# Shaping a nanobody's interface with a plasmid stabilization protein

The target is a plasmid stabilization protein from Novosphingobium. The site is a mostly helical surface, mixing hydrophobic and charged side chains, with strands along one edge. The binder is a nanobody of 119 residues.

Target sequence: MTFRIERADAARDDLLQIWETIAVEDEATADRQVQRIAEAMTVLADHPRIGPSRDDLRLGLRAFLRTPYLIFYDVDDDSRVVRIVRVIDARRDLEAEFGS

Starting nanobody: QVQLVESGGGLVQAGGSLRLSCAASGSTLSSYTMGWYRQAPGKQRELVATIYRRGRPEYADSVKGRFTISRDNAKNTVYLQMNSLKPEDTAVYYCRHVELIGFSIRYYWGQGTQVTVSS

Predicted complex (target, then binder):
Amino acid sequence: MTFRIERADAARDDLLQIWETIAVEDEATADRQVQRIAEAMTVLADHPRIGPSRDDLRLGLRAFLRTPYLIFYDVDDDSRVVRIVRVIDARRDLEAEFGS
Amino acid sequence: QVQLVESGGGLVQAGGSLRLSCAASGSTLSSYTMGWYRQAPGKQRELVATIYRRGRPEYADSVKGRFTISRDNAKNTVYLQMNSLKPEDTAVYYCRHVELIGFSIRYYWGQGTQVTVSS
Repeated sequence: MTFRIERADAARDDLLQIWETIAVEDEATADRQVQRIAEAMTVLADHPRIGPSRDDLRLGLRAFLRTPYLIFYDVDDDSRVVRIVRVIDARRDLEAEFGS
Repeated sequence: QVQLVESGGGLVQAGGSLRLSCAASGSTLSSYTMGWYRQAPGKQRELVATIYRRGRPEYADSVKGRFTISRDNAKNTVYLQMNSLKPEDTAVYYCRHVELIGFSIRYYWGQGTQVTVSS
């Protein structure tokens, strides 16, 4: 039974920023990277808990690596939704991205 | 449905200026990467300028210092200010926007506006 994928506004902005960063040099490469990230989300729809817990960053948060990006998400069992929260380059300071 | 309408083209003498406009309906331009492309007769369509949601605009080498891309969010319009025009700038100019639909990048094109630079 496949979960439904939803995308937070911040994740949309993250994906567009990823596209823009690469597109300065090559738009076709930028398109392919965004597509690869989107294809990885299919795995999360089928296996919502495949990504390790990242409660250290935010309670209920999980992360799924699609090198070089981390797909951050949470799972709502009641509605059967995987919510993509952020998509962040794994080389960045993750506490800065989620810190308060 | 996003629709793009270019305007501001015309005939101008070399050394002159034109300002092209790309008005959008059906969406807010500040949420998208926008660009201007041009196609001269017998040539492939080429990038002229891109304005991103964030960061500095990018320009083709052939137009750097002469052309400026800008955005007016209140009018939902992207502009191309073209100064010091040369005969080789003669082309049909197209506005393009880039958006994310679901998880896919999609490109939308305007119909184009003719720019003719005479010597």

Every structure and effect on binding here is a computed, presumably reasonable guess, and none has been measured. Residues are numbered sequentially along each chain, without an antibody numbering scheme.

At the start, the nanobody's CDR3 loop reaches from target W19 to the strand carrying I5 and R7, while CDR1 and CDR2 gather around target E20. All mutations are in the nanobody. Each candidate is made from, and compared with, the current lead, meaning the best design so far.

## The CDR3 tip and the strand edge

The first candidate combines E99D, L100V and I105V. E99 has no steady partner, L100 rests on target R12, L15 and L16, and I105 lies against target W19 and V34. When introduced together, the mutations are predicted to improve binding, and this becomes the current lead.

D99 forms a salt bridge with target R12. V100 keeps L15 and L16 and adds a backbone hydrogen bond to target R7, while V105 retains the old contacts. Elsewhere, binder F103 reaches target I84, and binder R53 comes near the like-charged R12. The shorter side chains may seat the loop better, though no single one can be credited.

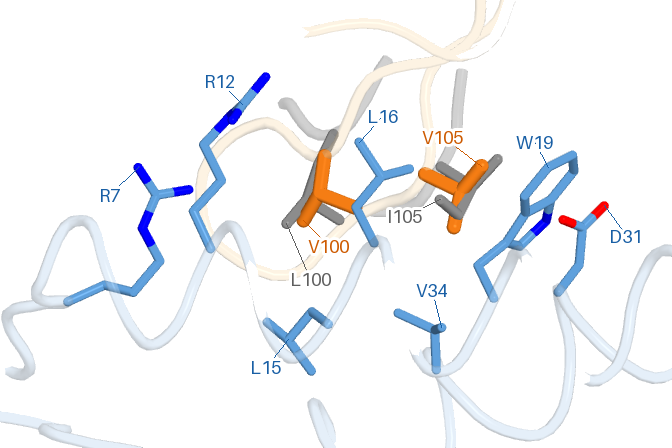
L100V and I105V near target R7, L15, L16, W19 and V34, with old side chains gray, new ones orange and target residues blue. Each close-up shows one of several predicted models, with close polar atoms joined by dashes; a bond that most other predictions lack is treated as absent in the text.

Next come G102S and F103H. The backbone of G102 hydrogen-bonds to target R7, and F103 sits among target I5, R7, L15, A38, M41 and I84. Adding this pair should make binding much weaker. S102 only grazes R7 and A38, and H103 only grazes A38. A polar ring probably suits this greasy pocket poorly, and replacing glycine may also strain the loop.

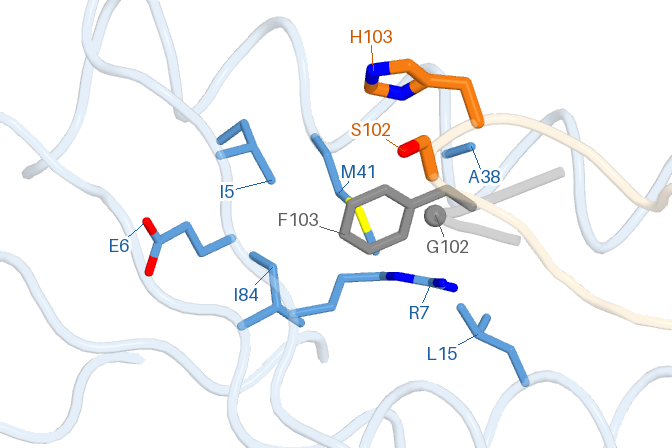
G102S and F103H beside target I5, R7, A38 and M41.

F103W enlarges the ring in that pocket, while Y107F removes the hydroxyl from a residue that lies on target W19 and hydrogen-bonds to target D31. This variant's affinity is estimated to be far below that of the current lead. W103 touches the same pocket residues, and F107 keeps W19 but loses the D31 bond. That loss, a crowded tryptophan or both could be responsible.

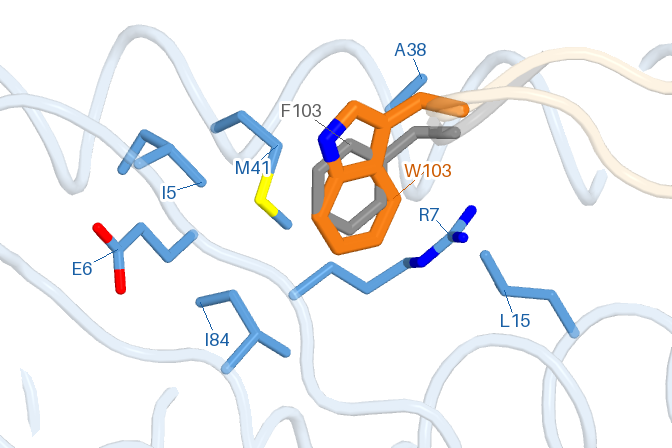
F103W among target I5, R7, L15, A38, M41 and I84.

## CDR1 and CDR3 along the helix

T33I changes a residue that touches target W19 and hydrogen-bonds to E20. It comes with V100P, where valine contacts target R7, L15 and L16. Our model suggests that the pair greatly hinders recognition of the target. No reliable placement emerges, so the new contacts are unknown. Lost hydrogen bonding is a plausible cause, since isoleucine lacks a hydroxyl and proline a backbone NH.

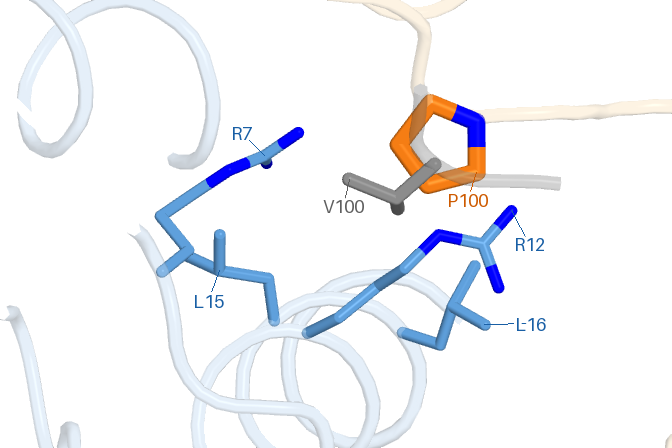
V100P with target R7, R12, L15 and L16.

Another candidate pairs S31N with V105Y. S31 makes a backbone hydrogen bond to target R12, and V105 nestles against target W19 and V34. In this binder, the mutations are predicted to impair binding severely. The complex is too uncertain to interpret, although tyrosine may be too bulky for a space that accepts valine or isoleucine.

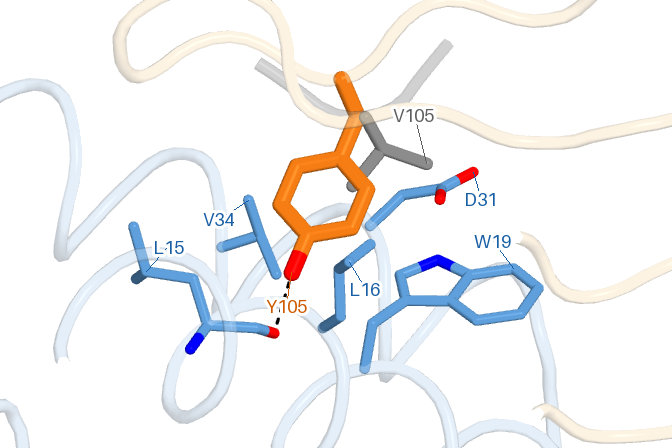
V105Y with target W19, D31 and V34.

S31Y and F103R alter the same R12 partner and the occupant of the hydrophobic pocket. Adding them should leave binding far weaker. Y31 lies against target R12 and hydrogen-bonds to it, but R103 touches only target A38 and T42. The likely cost is the vacated pocket, where a charged side chain would be hard to bury.

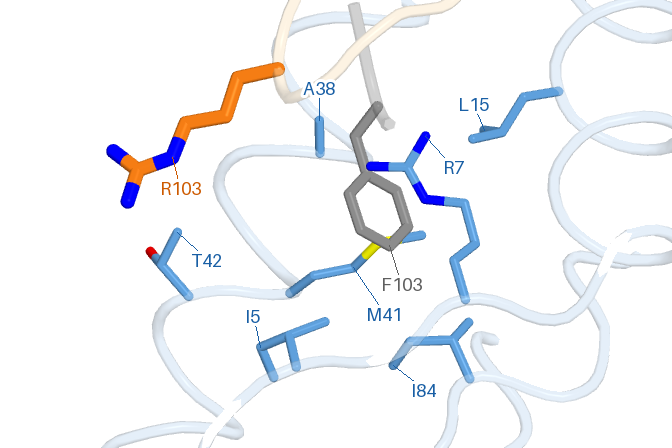
F103R near target I5, L15, A38, M41 and T42.

S31K and V100I revisit the serine bonded to target R12 and the valine on target R7, L15 and L16. The variant's estimated affinity is higher than that of the current lead, so both mutations are carried forward. K31 and I100 keep the same partners, leaving the gain unexplained by contacts. Isoleucine may simply fill the space against the target's leucines more fully.

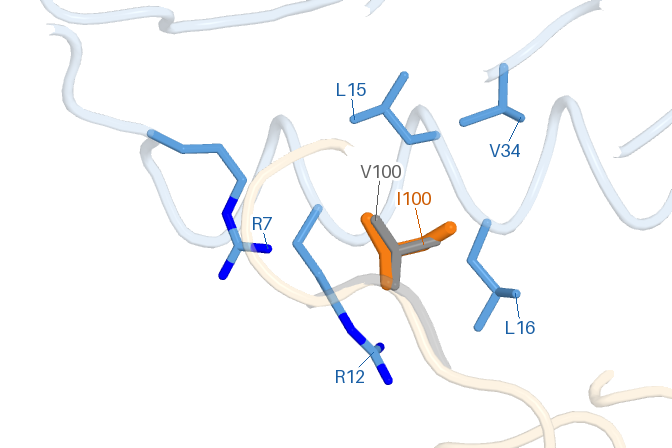
V100I beside target R7, L15 and L16.

D99P replaces the aspartate paired with target R12, and I100L restores the original side chain over target L15 and L16. Modelling suggests that recognition suffers greatly. The nanobody cannot be placed with confidence. Because the starting design accommodates leucine, suspicion falls on proline, which removes the charge and constrains the backbone, but it is not tested alone.

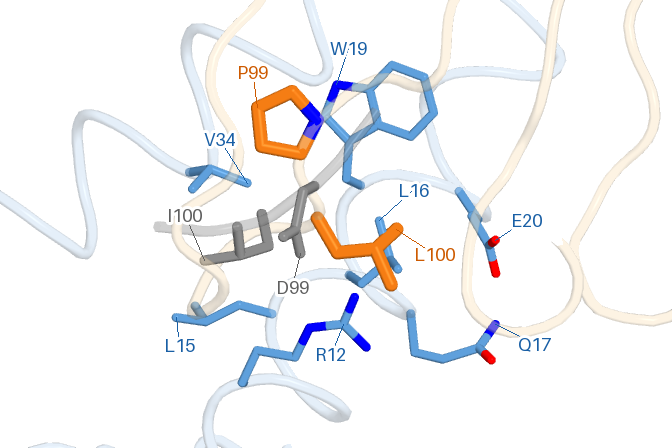
D99P and I100L, with the variant laid onto the earlier design's pose, near target R12, L15 and L16.

## Around target W19 and its polar neighbours

R96G and V98A trim the base of CDR3, where R96 forms a salt bridge with target E27 and V98 leans on target W19. Once introduced, they are expected to impair binding heavily. There is no dependable pose to inspect, but glycine cannot replace the charge pair and alanine offers the tryptophan less surface.

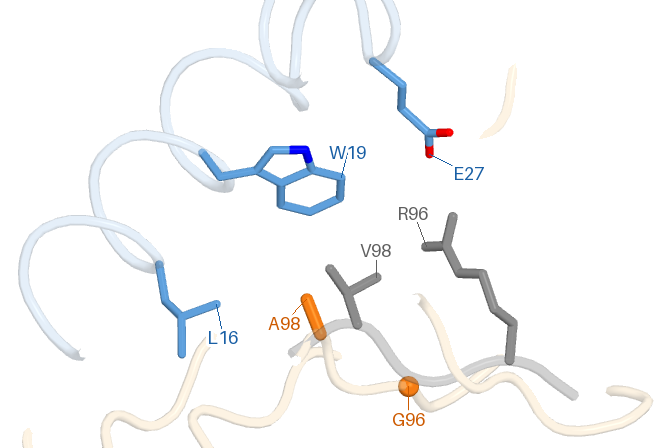
R96G and V98A with target L16, W19 and E27.

Y52K replaces a ring lying across target E20 and V24, while V98Y enlarges the valine on target W19. Together they should make binding much weaker. K52 keeps only E20. Y98 touches target L16 and W19 and hydrogen-bonds to the latter, yet binder F103 loses target R7 and L15. Extra bulk at the loop's base may shift its tip, adding to the loss of V24.

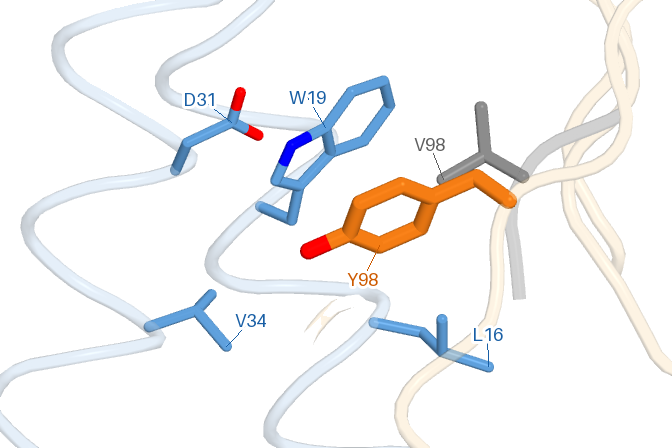
V98Y near target L16, W19, D31 and V34.

The next candidate carries Y32I, Y52R and I101N. Y52 covers target E20 and V24, whereas Y32 merely brushes target R12 and I101 brushes target R7. Affinity is estimated to be lower than that of the current lead. I32 and N101 remain peripheral, R52 loses V24, and binder F103 loses target L15. A flexible, charged chain may cover V24 less well than tyrosine does.

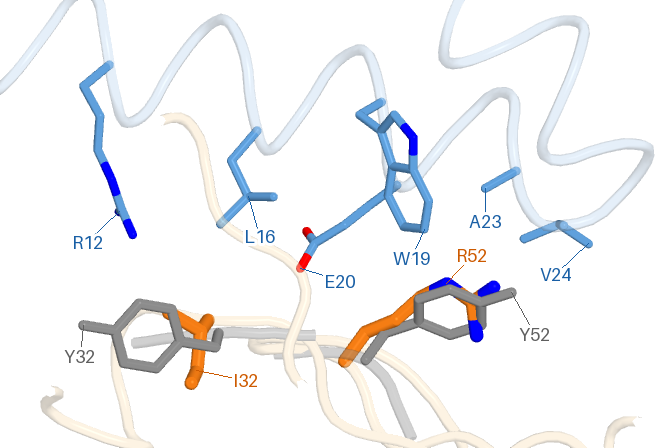
Y52R and Y32I near target R12, L16, E20 and V24.

D99I and Y107F change the binder's salt-bridge partner for target R12 and its hydrogen-bond donor to target D31. Our model suggests that they strongly hinder recognition. I99 finds no lasting contact, and F107 keeps only target W19. Binder K31 also loses its bond to R12, and binder R53 its salt bridge to target D13. These charged target residues seem to need polar partners.

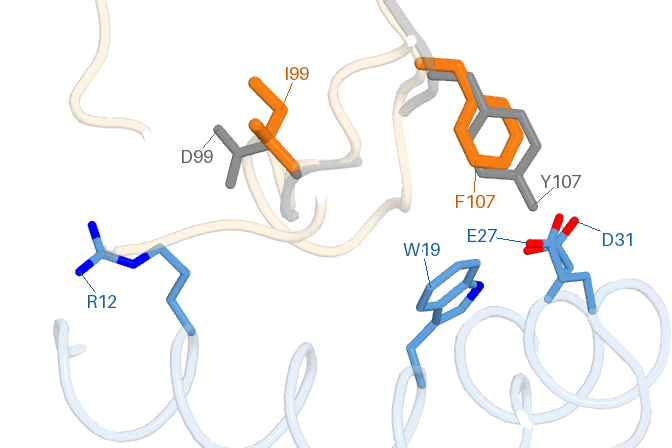
D99I and Y107F with target R12, W19 and D31.

## The E20 face and the surrounding loops

Y32V shrinks a residue that skims target R12. Alongside it, R53T replaces an arginine that forms salt bridges with target D13 and E20 and touches L16, while lying near the positive R12. When introduced, the pair is predicted to improve binding, and it joins the current lead.

T53 rests on target E20, keeping the backbone hydrogen bond and adding one from its side chain. V32 stays marginal, and binder I100 gains contact with R12. Relief of charge repulsion and a compact hydrogen bond may outweigh the lost salt bridges, though V32 could contribute too.

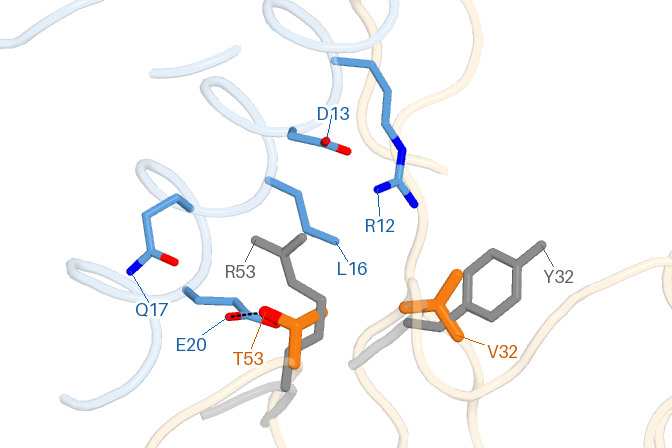
R53T and Y32V beside target R12, D13, L16 and E20.

V98N and F103N put amides in place of the valine on target W19 and the ring in the pocket. Adding them should weaken binding greatly. N98 makes only glancing contacts, and N103 retains just target A38. The nanobody shifts, pulling its T33 off target W19 and E20. Hydrophobic anchors in CDR3 probably help hold the other loops in register.

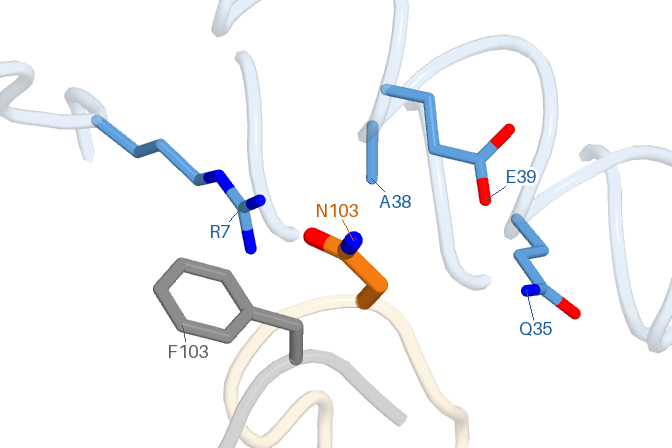
F103N, with the old binder laid onto the new pose, near target R7, Q35, A38 and E39.

Y52H, R54S and I101T come next. Y52 spans target E20 and V24, R54 hydrogen-bonds to target Q17, and I101 hardly meets target R7. The variant's computed affinity falls below that of the current lead. H52 keeps only E20, S54 has no steady partner, and T101 stays at the margin. The shorter CDR2 side chains apparently cannot reach V24 and Q17.

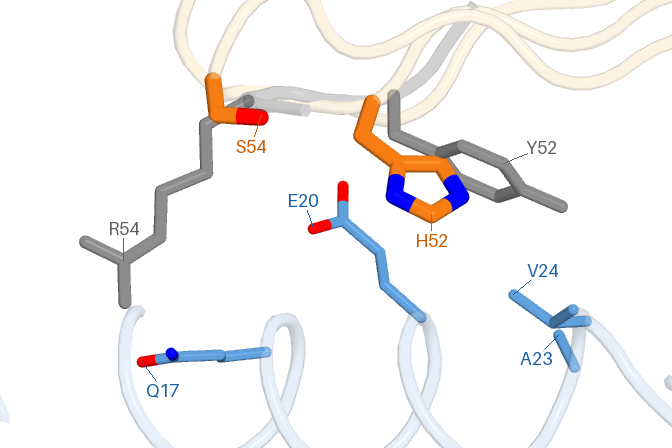
Y52H and R54S near target Q17, E20 and V24.

Another candidate combines Y52F, I100L and Y107R. On the target, Y52 covers E20 and V24, I100 covers R12, L15 and L16, and Y107 engages W19 and D31. The model points to much poorer recognition. R107 forms salt bridges with target E27 and D31, but F52 trades V24 for target Q17, and binder T33 loses W19 and E20. The new charge pairs seem not to repay this disturbance at the centre.

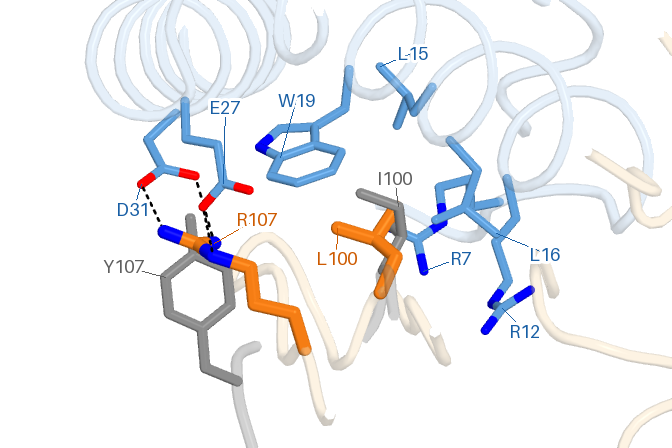
I100L and Y107R with target L15, L16, W19, E27 and D31.

T33Y and Y107R replace residues that both touch target W19 and that hydrogen-bond to target E20 and D31, respectively. Introduced together, they are predicted to impair binding severely. Y33 lies on target L16 and E20 without the hydrogen bond, and R107 again pairs with target E27 and D31. Neither now packs against W19, which plausibly costs more than the salt bridges return.

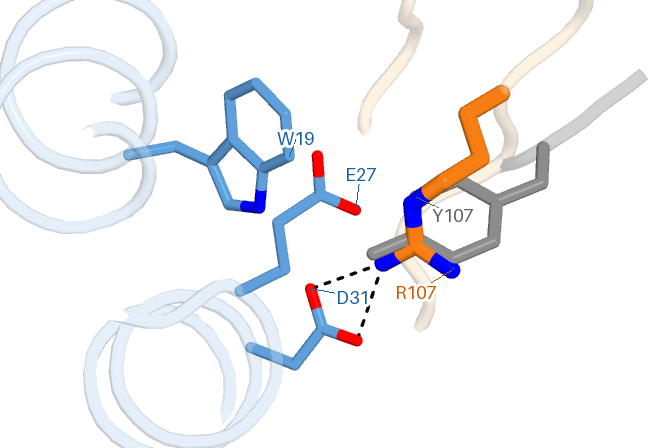
Y107R beside target W19, E27 and D31.

## The interface as a whole

The best design overall is the lead that emerges from Y32V and R53T. Relative to the start it carries S31K, Y32V, R53T, E99D, L100I and I105V. It is predicted to bind far better than the starting nanobody, and its interface is modelled with confidence.

Final nanobody: QVQLVESGGGLVQAGGSLRLSCAASGSTLSKVTMGWYRQAPGKQRELVATIYTRGRPEYADSVKGRFTISRDNAKNTVYLQMNSLKPEDTAVYYCRHVDIIGFSVRYYWGQGTQVTVSS

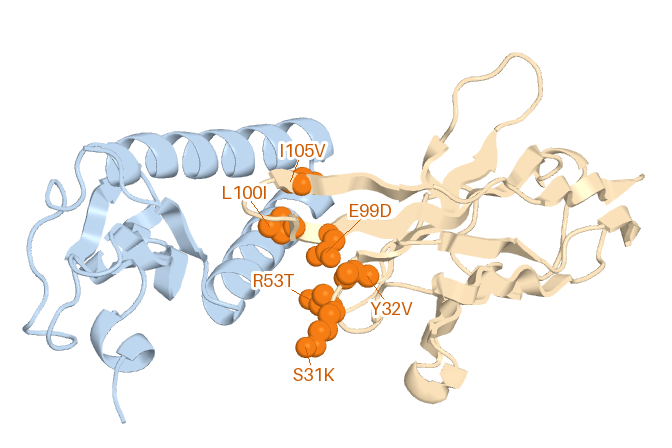
The whole final complex, with the target pale blue, the binder pale orange and side chains that differ from the start as orange spheres.

The predictions favor a closely fitted hydrophobic core in CDR3. Binder position 103 does best with phenylalanine, in the pocket of target I5, R7, L15, A38, M41 and I84. Isoleucine at 100 covers target L15 and L16, and compact valines at 98 and 105 lie against target W19.

Around that core, they favor well-placed polar partners. Binder T33 and T53 hydrogen-bond to target E20, binder D99 pairs with target R12, and binder R96 and Y37 hold target E27. Tyrosine is preferred at binder position 52, over target V24, and at 107, where it both touches W19 and bonds to D31. Binder R54 adds a hydrogen bond to target Q17.

Since the mutations always come in groups, these preferences are inferences. With that caution, the predictions argue against polar or larger residues at 103, tyrosine at 33, 98 or 105, proline at 99 or 100, and salt bridges gained at the expense of contacts with target W19 and E20.